The surface this nanobody covers is mostly a β-strand of the target, together with part of another strand and one side of a helix. The target is a DUF2283 domain-containing protein from Nitrososphaerota. All structures and outcomes described here are computed predictions, not laboratory measurements.

Target sequence: MSDDVTSDDSVLVETEDFESWYDGEVVGIEFLADGVTKVINKEDFRDFCKFVSQTENEFIQAEDEDDGEED

Starting nanobody: QVQLVESGGGMVQPGGSLRLSCAASGFTFSDYYMSWVRRAPGKGPEWVSDIDPGGDDIWYADSVKGRFTISRDNAKNTLYLQMNSLKPEDTALYYCARLEFDGYWTTVHWGQGTQVTVSS

Structure prediction before any mutation:
């Protein structure tokens, strides 16, 4: 049922507005409303994902400090 | 608004020839790397050929070398792909693509594609 790693352009994730794929070397992210694809090598993509995760954590921290709600 | 419109596809017998065109608008065509990319049924994108803004530096995938020729006419804002000695494995939807290199990321704008079918 699942595609084998030999597929050059397997779709990874689909949402209403985005689609991603991976061909074994690069990750592509399609911005469906704009008809634009952003392509990045897999190592840099991993670093970008770490950055995004850290950004989300800092955002959550900032919301928790709103109105002095600290534990 | 970037627009890329491909044309010239069709059905052809093995060994035949087709010439694809891509009309570009909404940007300064002569400033950009351009590509032909194809997608066969059930397959992901395969990069066929790239050409630099001036038309001096050209790349071809091994599968098409000697058979396909990319060119551009910057005065007409048009990209071309001359395809000779066509084979059934060349059957695909062919896209014109504008490339923009931004360090880590490459931004790709696609056309709608033109179908090429090589039937025996």
């Amino acid at each position: 049922m699942s595609d084998d790693v030999t597929s050059d352009d397997s779709v990874l994730v689909e949402t209403e507005d985005f689609e991603s794929w991976y061909d074994g070397e690069v990750v592509g992210i399609e911005f469906l409303a704009d008809g634009v694809t952003k392509v990045i090598n897999k190592e840099d993509f991993r670093d970008f994902c770490k950055f995004v995760s850290q950004t989300e954590n800092e955002f959550i921290q900032a919301e928790d400090e709103d109105d002095g709600e600290e534990d | 608004q970037v627009q890329l419109v491909e044309s010239g596809g069709g059905m052809v017998q093995p060994g035949g020839s087709l010439r694809l065109s891509c009309a570009a608008s909404g940007f300064t065509f002569s400033d950009y790397y351009m590509s032909w990319v194809r997608r066969a049924p059930g397959k992901g994108p395969e990069w066929v050929s790239d050409i630099d803004p001036g038309g001096d530096d050209i790349w071809y995938a091994d599968s098409v070398k000697g058979r396909f020729t990319i060119s551009r006419d910057n005065a007409k804002n048009t990209l071309y792909l001359q395809m000779n000695s066509l084979k059934p494995e060349d059957t695909a939807l062919y896209y014109c693509a504008r490339l923009e290199f931004d360090g880590y990321w490459t931004t790709v704008h696609w056309g709608q594609g033109t179908q090429v079918t090589v039937s025996s």

Residues are numbered sequentially along each chain, not by an antibody scheme. In the starting design, which is the first running best, the binder's CDR3 loop lies along the target strand and forms backbone hydrogen bonds with target Thr37 and Val39.

Binder Thr107 hydrogen-bonds to and rests against target Lys38, while binder Val108 pairs its backbone with target Thr37. What does Thr107Ile + Val108Thr do?

The pair is predicted to be deleterious, and the mutant cannot be placed reliably on the target. Losing the hydroxyl at 107 may cost a hydrogen bond, but the effects of the two substitutions cannot be separated.

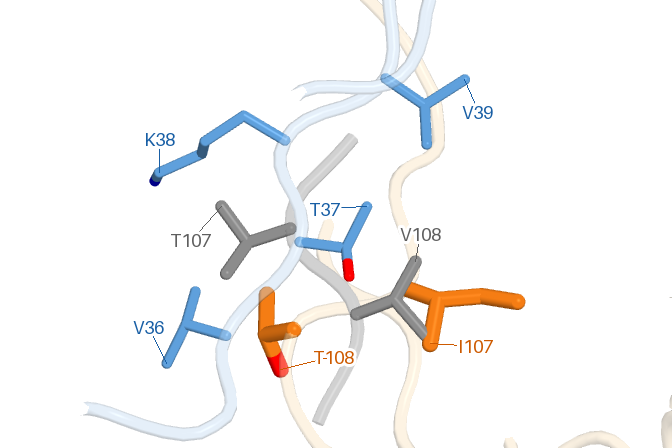
Thr107Ile + Val108Thr is overlaid on the earlier pose, with old side chains gray, new ones orange, and target Val36 to Val39 blue. Here and below, any dashes link polar atoms that lie close in one sampled model; some don't hold up in repeat predictions, and the text doesn't count them.

What if Thr107Lys alone replaces the threonine that touches target Lys38?

Predicted binding is reduced, and no dependable binding mode emerges. A long, positive side chain is probably a poor replacement for a small hydrogen-bonding one beside another lysine.

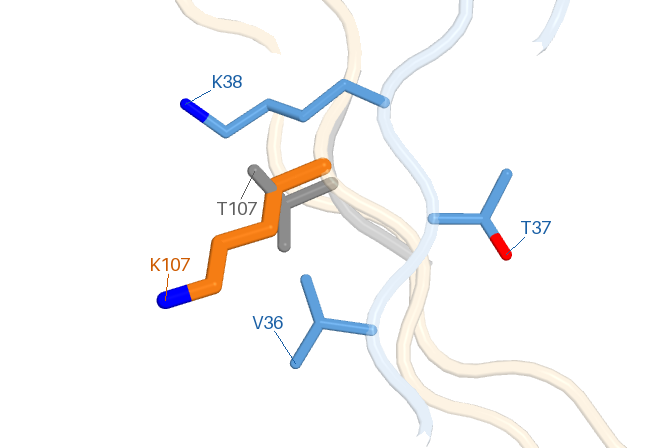
Thr107Lys is shown with target Val36, Thr37 and Lys38.

Binder Tyr104, in CDR3, lies against target Ile40 on the strand and Asp44 on the helix. How does Tyr104Lys fare?

This mutant is predicted to bind more tightly and becomes the running best. The binder shifts position, and Lys104 keeps both contacts while adding a salt bridge to target Asp44. Lysine likely suits the spot because its hydrocarbon stem can meet the isoleucine while its charged tip reaches the acid.

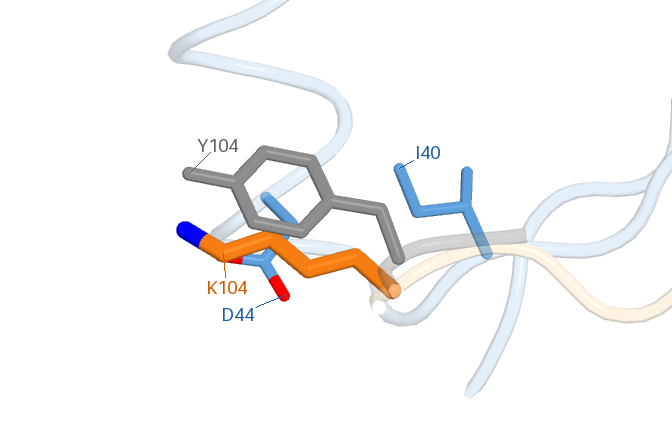
Tyr104Lys is shown with target Ile40 and Asp44.

With Lys104 in place, binder Thr107 still hydrogen-bonds to target Lys38. What follows from Thr107Leu?

The mutant comes out far behind in the prediction, with no trustworthy placement. Leucine has neither threonine's hydroxyl nor its strand-favoring β-branch, and either loss could matter.

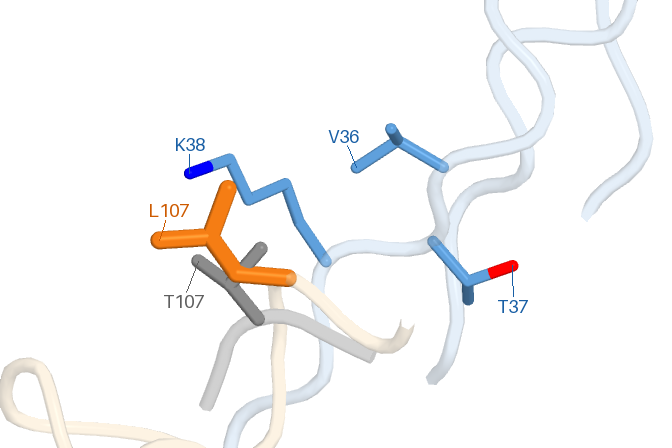
Thr107Leu is overlaid on the earlier pose beside target Val36, Thr37 and Lys38.

Binder Val108 meets target Thr37 through a backbone hydrogen bond. What is the effect of Val108Pro?

It is predicted to be strongly deleterious, and the arrangement of the complex becomes uncertain. Proline has no amide hydrogen to donate and restricts the backbone, so it probably disrupts pairing with the target strand.

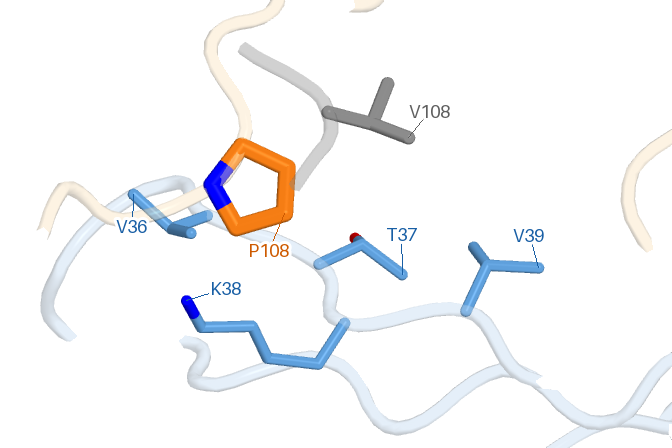
Val108Pro is overlaid on the earlier pose beside target Val36 to Val39.

In the running best, binder Trp105 nestles against target Lys38, Val39, Ile40 and Phe48, and binder Val108 pairs with target Thr37. How does Trp105Gln + Val108Ser compare?

Predicted binding is greatly reduced, leaving no reliable contacts to inspect. Glutamine plausibly cannot cover the largely hydrophobic patch beneath the tryptophan, though serine's weaker preference for strands may contribute.

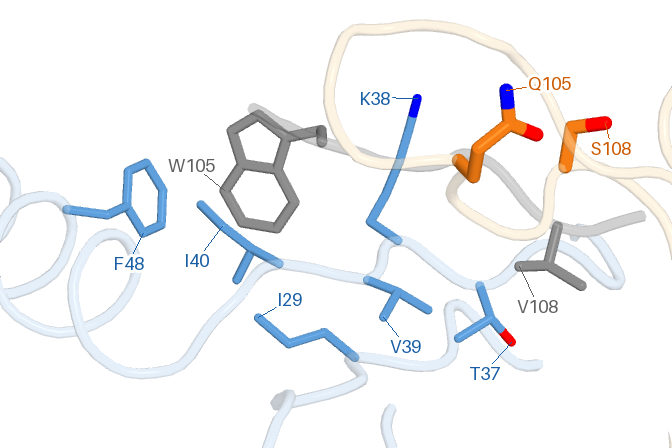
Trp105Gln + Val108Ser is overlaid on the earlier pose beside target Ile29, Thr37 to Ile40, and Phe48.

Binder Lys104 touches target Ile40 and forms a salt bridge with target Asp44. What happens with Lys104Val?

The mutant is predicted to bind much more weakly and has no well-defined position on the target. Valine cannot form the salt bridge, which suggests that this version of the loop relies heavily on the charge pair.

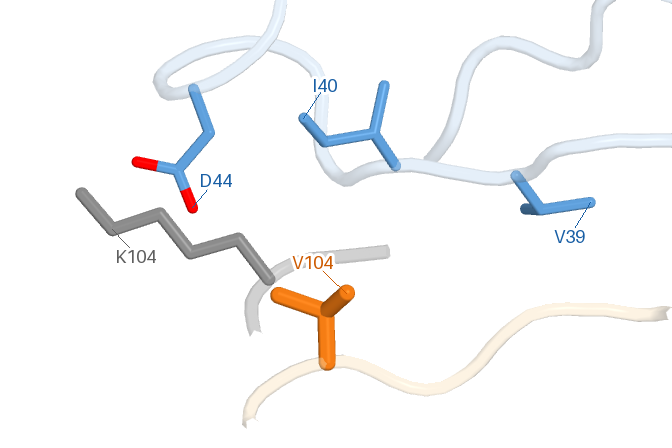
Lys104Val is overlaid on the earlier pose beside target Val39, Ile40 and Asp44.

Lys104Arg + Val108Ala changes the binder's partners for target Asp44 and Thr37, respectively. Where does it land?

Predicted binding is essentially unchanged, so the running best keeps Lys104 and Val108. Arg104 touches target Ile40 and forms salt bridges to target Asp44 and Asp47, while Ala108 preserves the backbone bond. Binder Trp110, in the framework, trades packing against target Thr37 for Gly35. A gain from arginine might offset a loss from alanine, or both might be neutral.

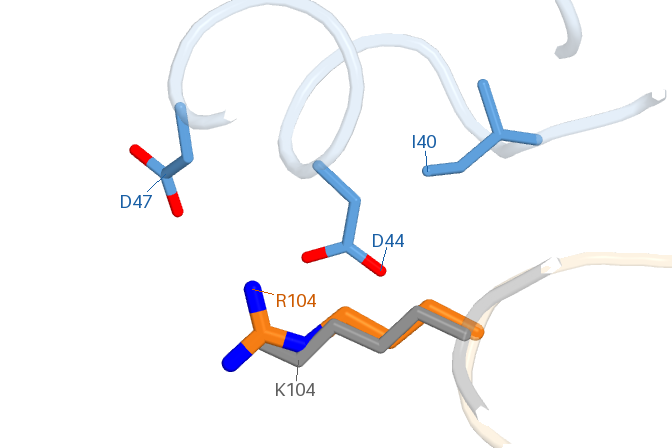
Lys104Arg is shown with target Ile40, Asp44 and Asp47.

Binder Asp57, in CDR2, makes no consistent contact with the target, whereas binder Lys104 engages target Ile40 and Asp44. What does Asp57Thr + Lys104Phe bring?

It comes out far behind in the prediction, without a credible docked structure. Loss of the salt bridge is a likely cause, although an indirect effect of the CDR2 substitution cannot be excluded.

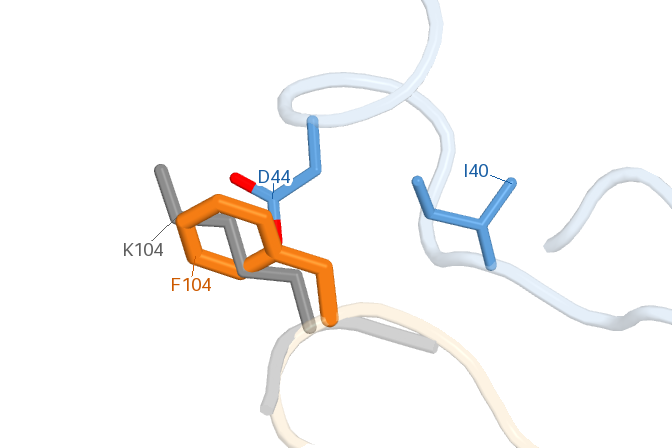
Lys104Phe is shown with target Ile40 and Asp44.

Binder Trp105 covers the patch around target Ile40 and Phe48, and binder Thr106 pairs its backbone with target Val39. What is the result of Trp105Ile + Thr106Asp?

Together they are predicted to be strongly deleterious, and the binding mode is unresolved. Isoleucine offers less surface than tryptophan, and aspartate puts a negative charge beside a valine on an already acidic target. Either could be responsible.

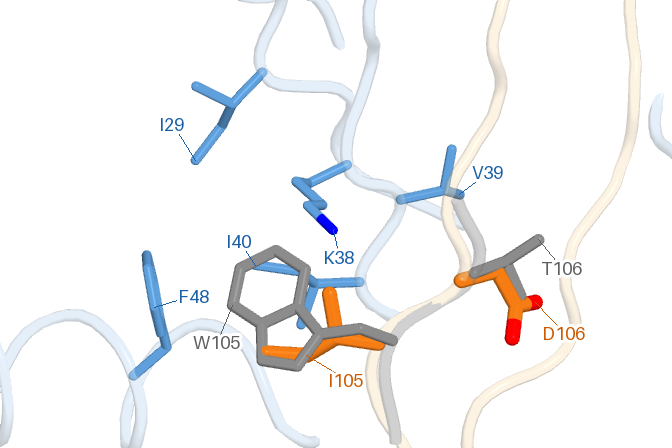
Trp105Ile + Thr106Asp is shown with target Ile29, Lys38, Val39, Ile40 and Phe48.

Binder Lys104 contacts target Ile40 and Asp44, while binder Thr106 meets target Val39 through the backbone. How does Lys104Val + Thr106Phe perform?

Predicted binding is improved, and both substitutions enter the running best. Val104 touches target Ile40 and Asp44 without a salt bridge, and Phe106 keeps the backbone bond while also lying against target Val39. The binder repositions, bringing its Trp105 back to target Ile29. Its framework gives up a salt bridge from Arg39 to target Glu30, along with packing of Pro45 against target Trp21 and of Trp110 against target Thr37.

Because Lys104Val alone is strongly deleterious in the prediction, the rescue belongs to Phe106, probably through its added hydrophobic contact. Whether valine is preferable to lysine alongside Phe106 is untested.

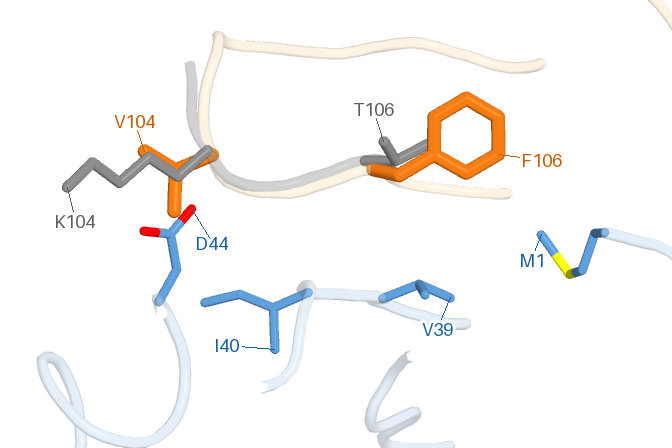
Lys104Val + Thr106Phe is shown with target Met1, Val39, Ile40 and Asp44.

Binder Trp105 now spans target Ile29, Lys38, Val39, Ile40 and Phe48, and binder Thr107 still hydrogen-bonds to target Lys38. What about Trp105Tyr + Thr107Ala?

This mutant is predicted to bind far more weakly, and its placement is unreliable. The smaller, more polar ring at 105 and the missing hydroxyl at 107 may both contribute.

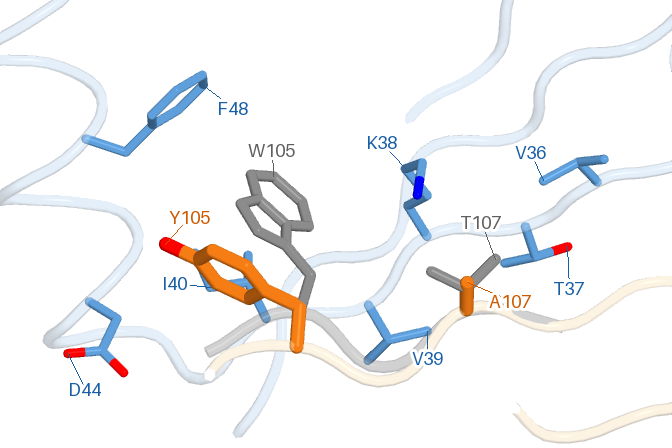
Trp105Tyr + Thr107Ala is overlaid on the earlier pose beside target Val36 to Ile40, Asp44 and Phe48.

Binder Phe106 both hydrogen-bonds to the backbone of target Val39 and leans on that residue. Which way does Phe106Trp go?

It comes out behind in the prediction. Trp106 keeps both interactions, the framework contacts with target Glu30 and Trp21 return, and binder Val108 gains packing against target Thr37. These contacts do not explain the decline.

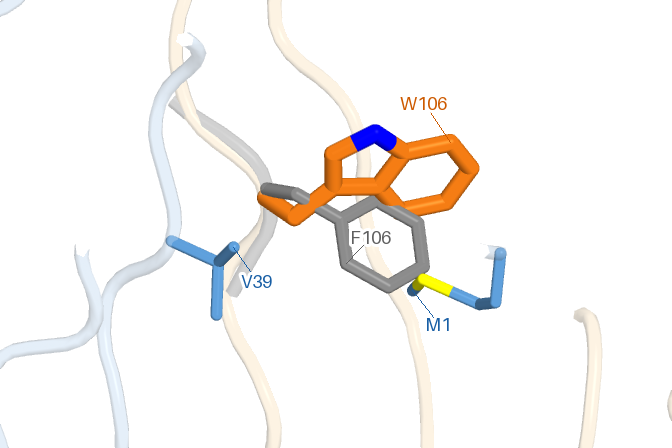
Phe106Trp is shown with target Met1 and Val39.

Trp105Ile + Thr107Glu replaces the binder's ring over target Ile29 and Phe48 and its hydrogen-bond partner for target Lys38. How does the prediction respond?

Predicted binding is sharply reduced, with no convincing model of the complex. Glutamate could in principle pair with the lysine, but any such benefit seems outweighed by losing the tryptophan, the threonine or both.

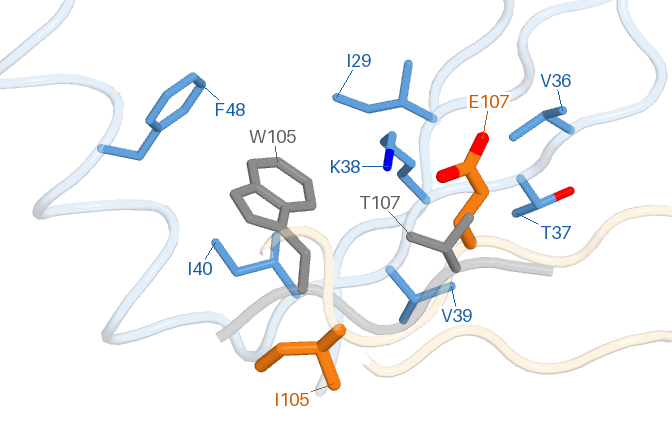
Trp105Ile + Thr107Glu is overlaid on the earlier pose beside target Ile29, Val36 to Ile40, and Phe48.

In the running best, binder Val108 holds target Thr37 only by a backbone hydrogen bond. What does Val108Ile do?

The substitution is predicted to be beneficial and joins the running best. Ile108 retains the bond and also presses against target Thr37. Isoleucine is β-branched like valine, so it likely preserves the strand shape while its extra carbon reaches a little farther.

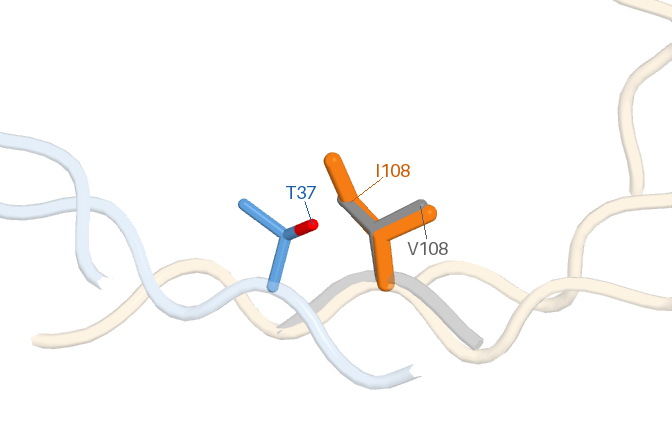
Val108Ile is shown with target Thr37.

Binder Trp105 touches target Ile29, Lys38, Val39, Ile40 and Phe48. What is the effect of Trp105Phe alone?

The mutant is predicted to bind more weakly, so tryptophan stays. Phe105 still meets target Lys38, Ile40 and Phe48 but loses Ile29 and Val39, suggesting that a single ring is too small to span the patch.

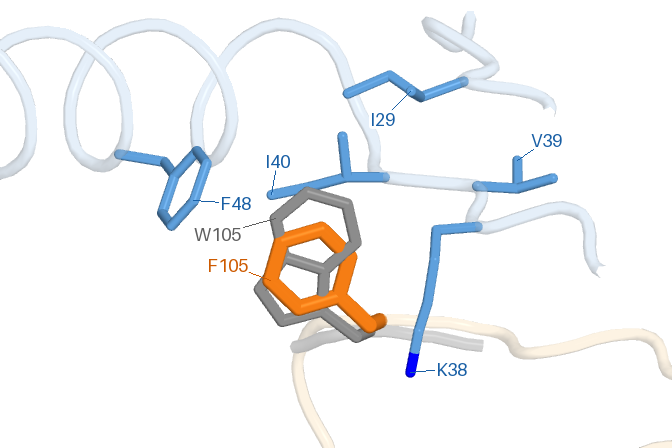
Trp105Phe is shown with target Ile29, Lys38, Val39, Ile40 and Phe48.

The best design overall differs from the start by Tyr104Val + Thr106Phe + Val108Ile. It comes out far ahead of the starting nanobody in the prediction, although confidence in its modelled interface is only moderate.

Final nanobody: QVQLVESGGGMVQPGGSLRLSCAASGFTFSDYYMSWVRRAPGKGPEWVSDIDPGGDDIWYADSVKGRFTISRDNAKNTLYLQMNSLKPEDTALYYCARLEFDGVWFTIHWGQGTQVTVSS

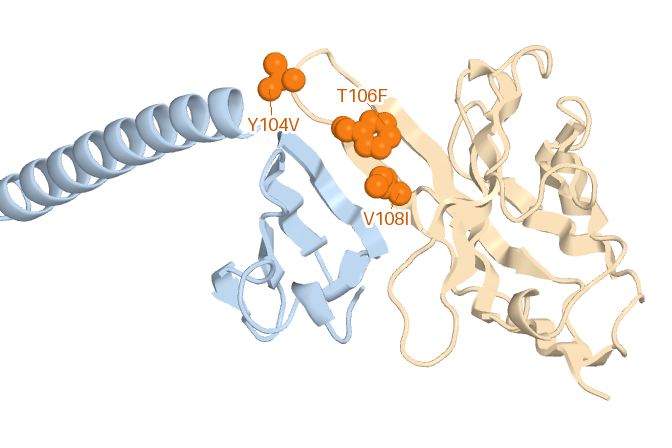
The final complex is shown with the target pale blue, the binder pale orange, and side chains that differ from the start as orange spheres.

Against this target, the predictions favor a CDR3 that pairs like a β-strand, with binder positions 106 and 108 bonded to the backbone of target Val39 and Thr37. In the final design, binder His109 and Trp110 extend the interface by resting on target Val36, and Trp110 hydrogen-bonds to target Gly35 and Thr37, though neither position is varied here.

Along the binder's loop, the favored side chains are tryptophan at 105 for the patch around target Ile29, Ile40 and Phe48, phenylalanine at 106 over target Val39, threonine at 107 for its hydrogen bond to target Lys38, and isoleucine at 108 against target Thr37. Binder position 104 depends on context: a positive charge facing target Asp44 is favored while 106 is threonine, but valine is accommodated once 106 is phenylalanine.

The predictions argue against proline at 108, leucine or lysine at 107, a smaller side chain at 105, and enlarging Phe106 to tryptophan. They also caution against judging a design by added contacts alone, or assuming that a substitution that is deleterious by itself cannot be part of a beneficial pair.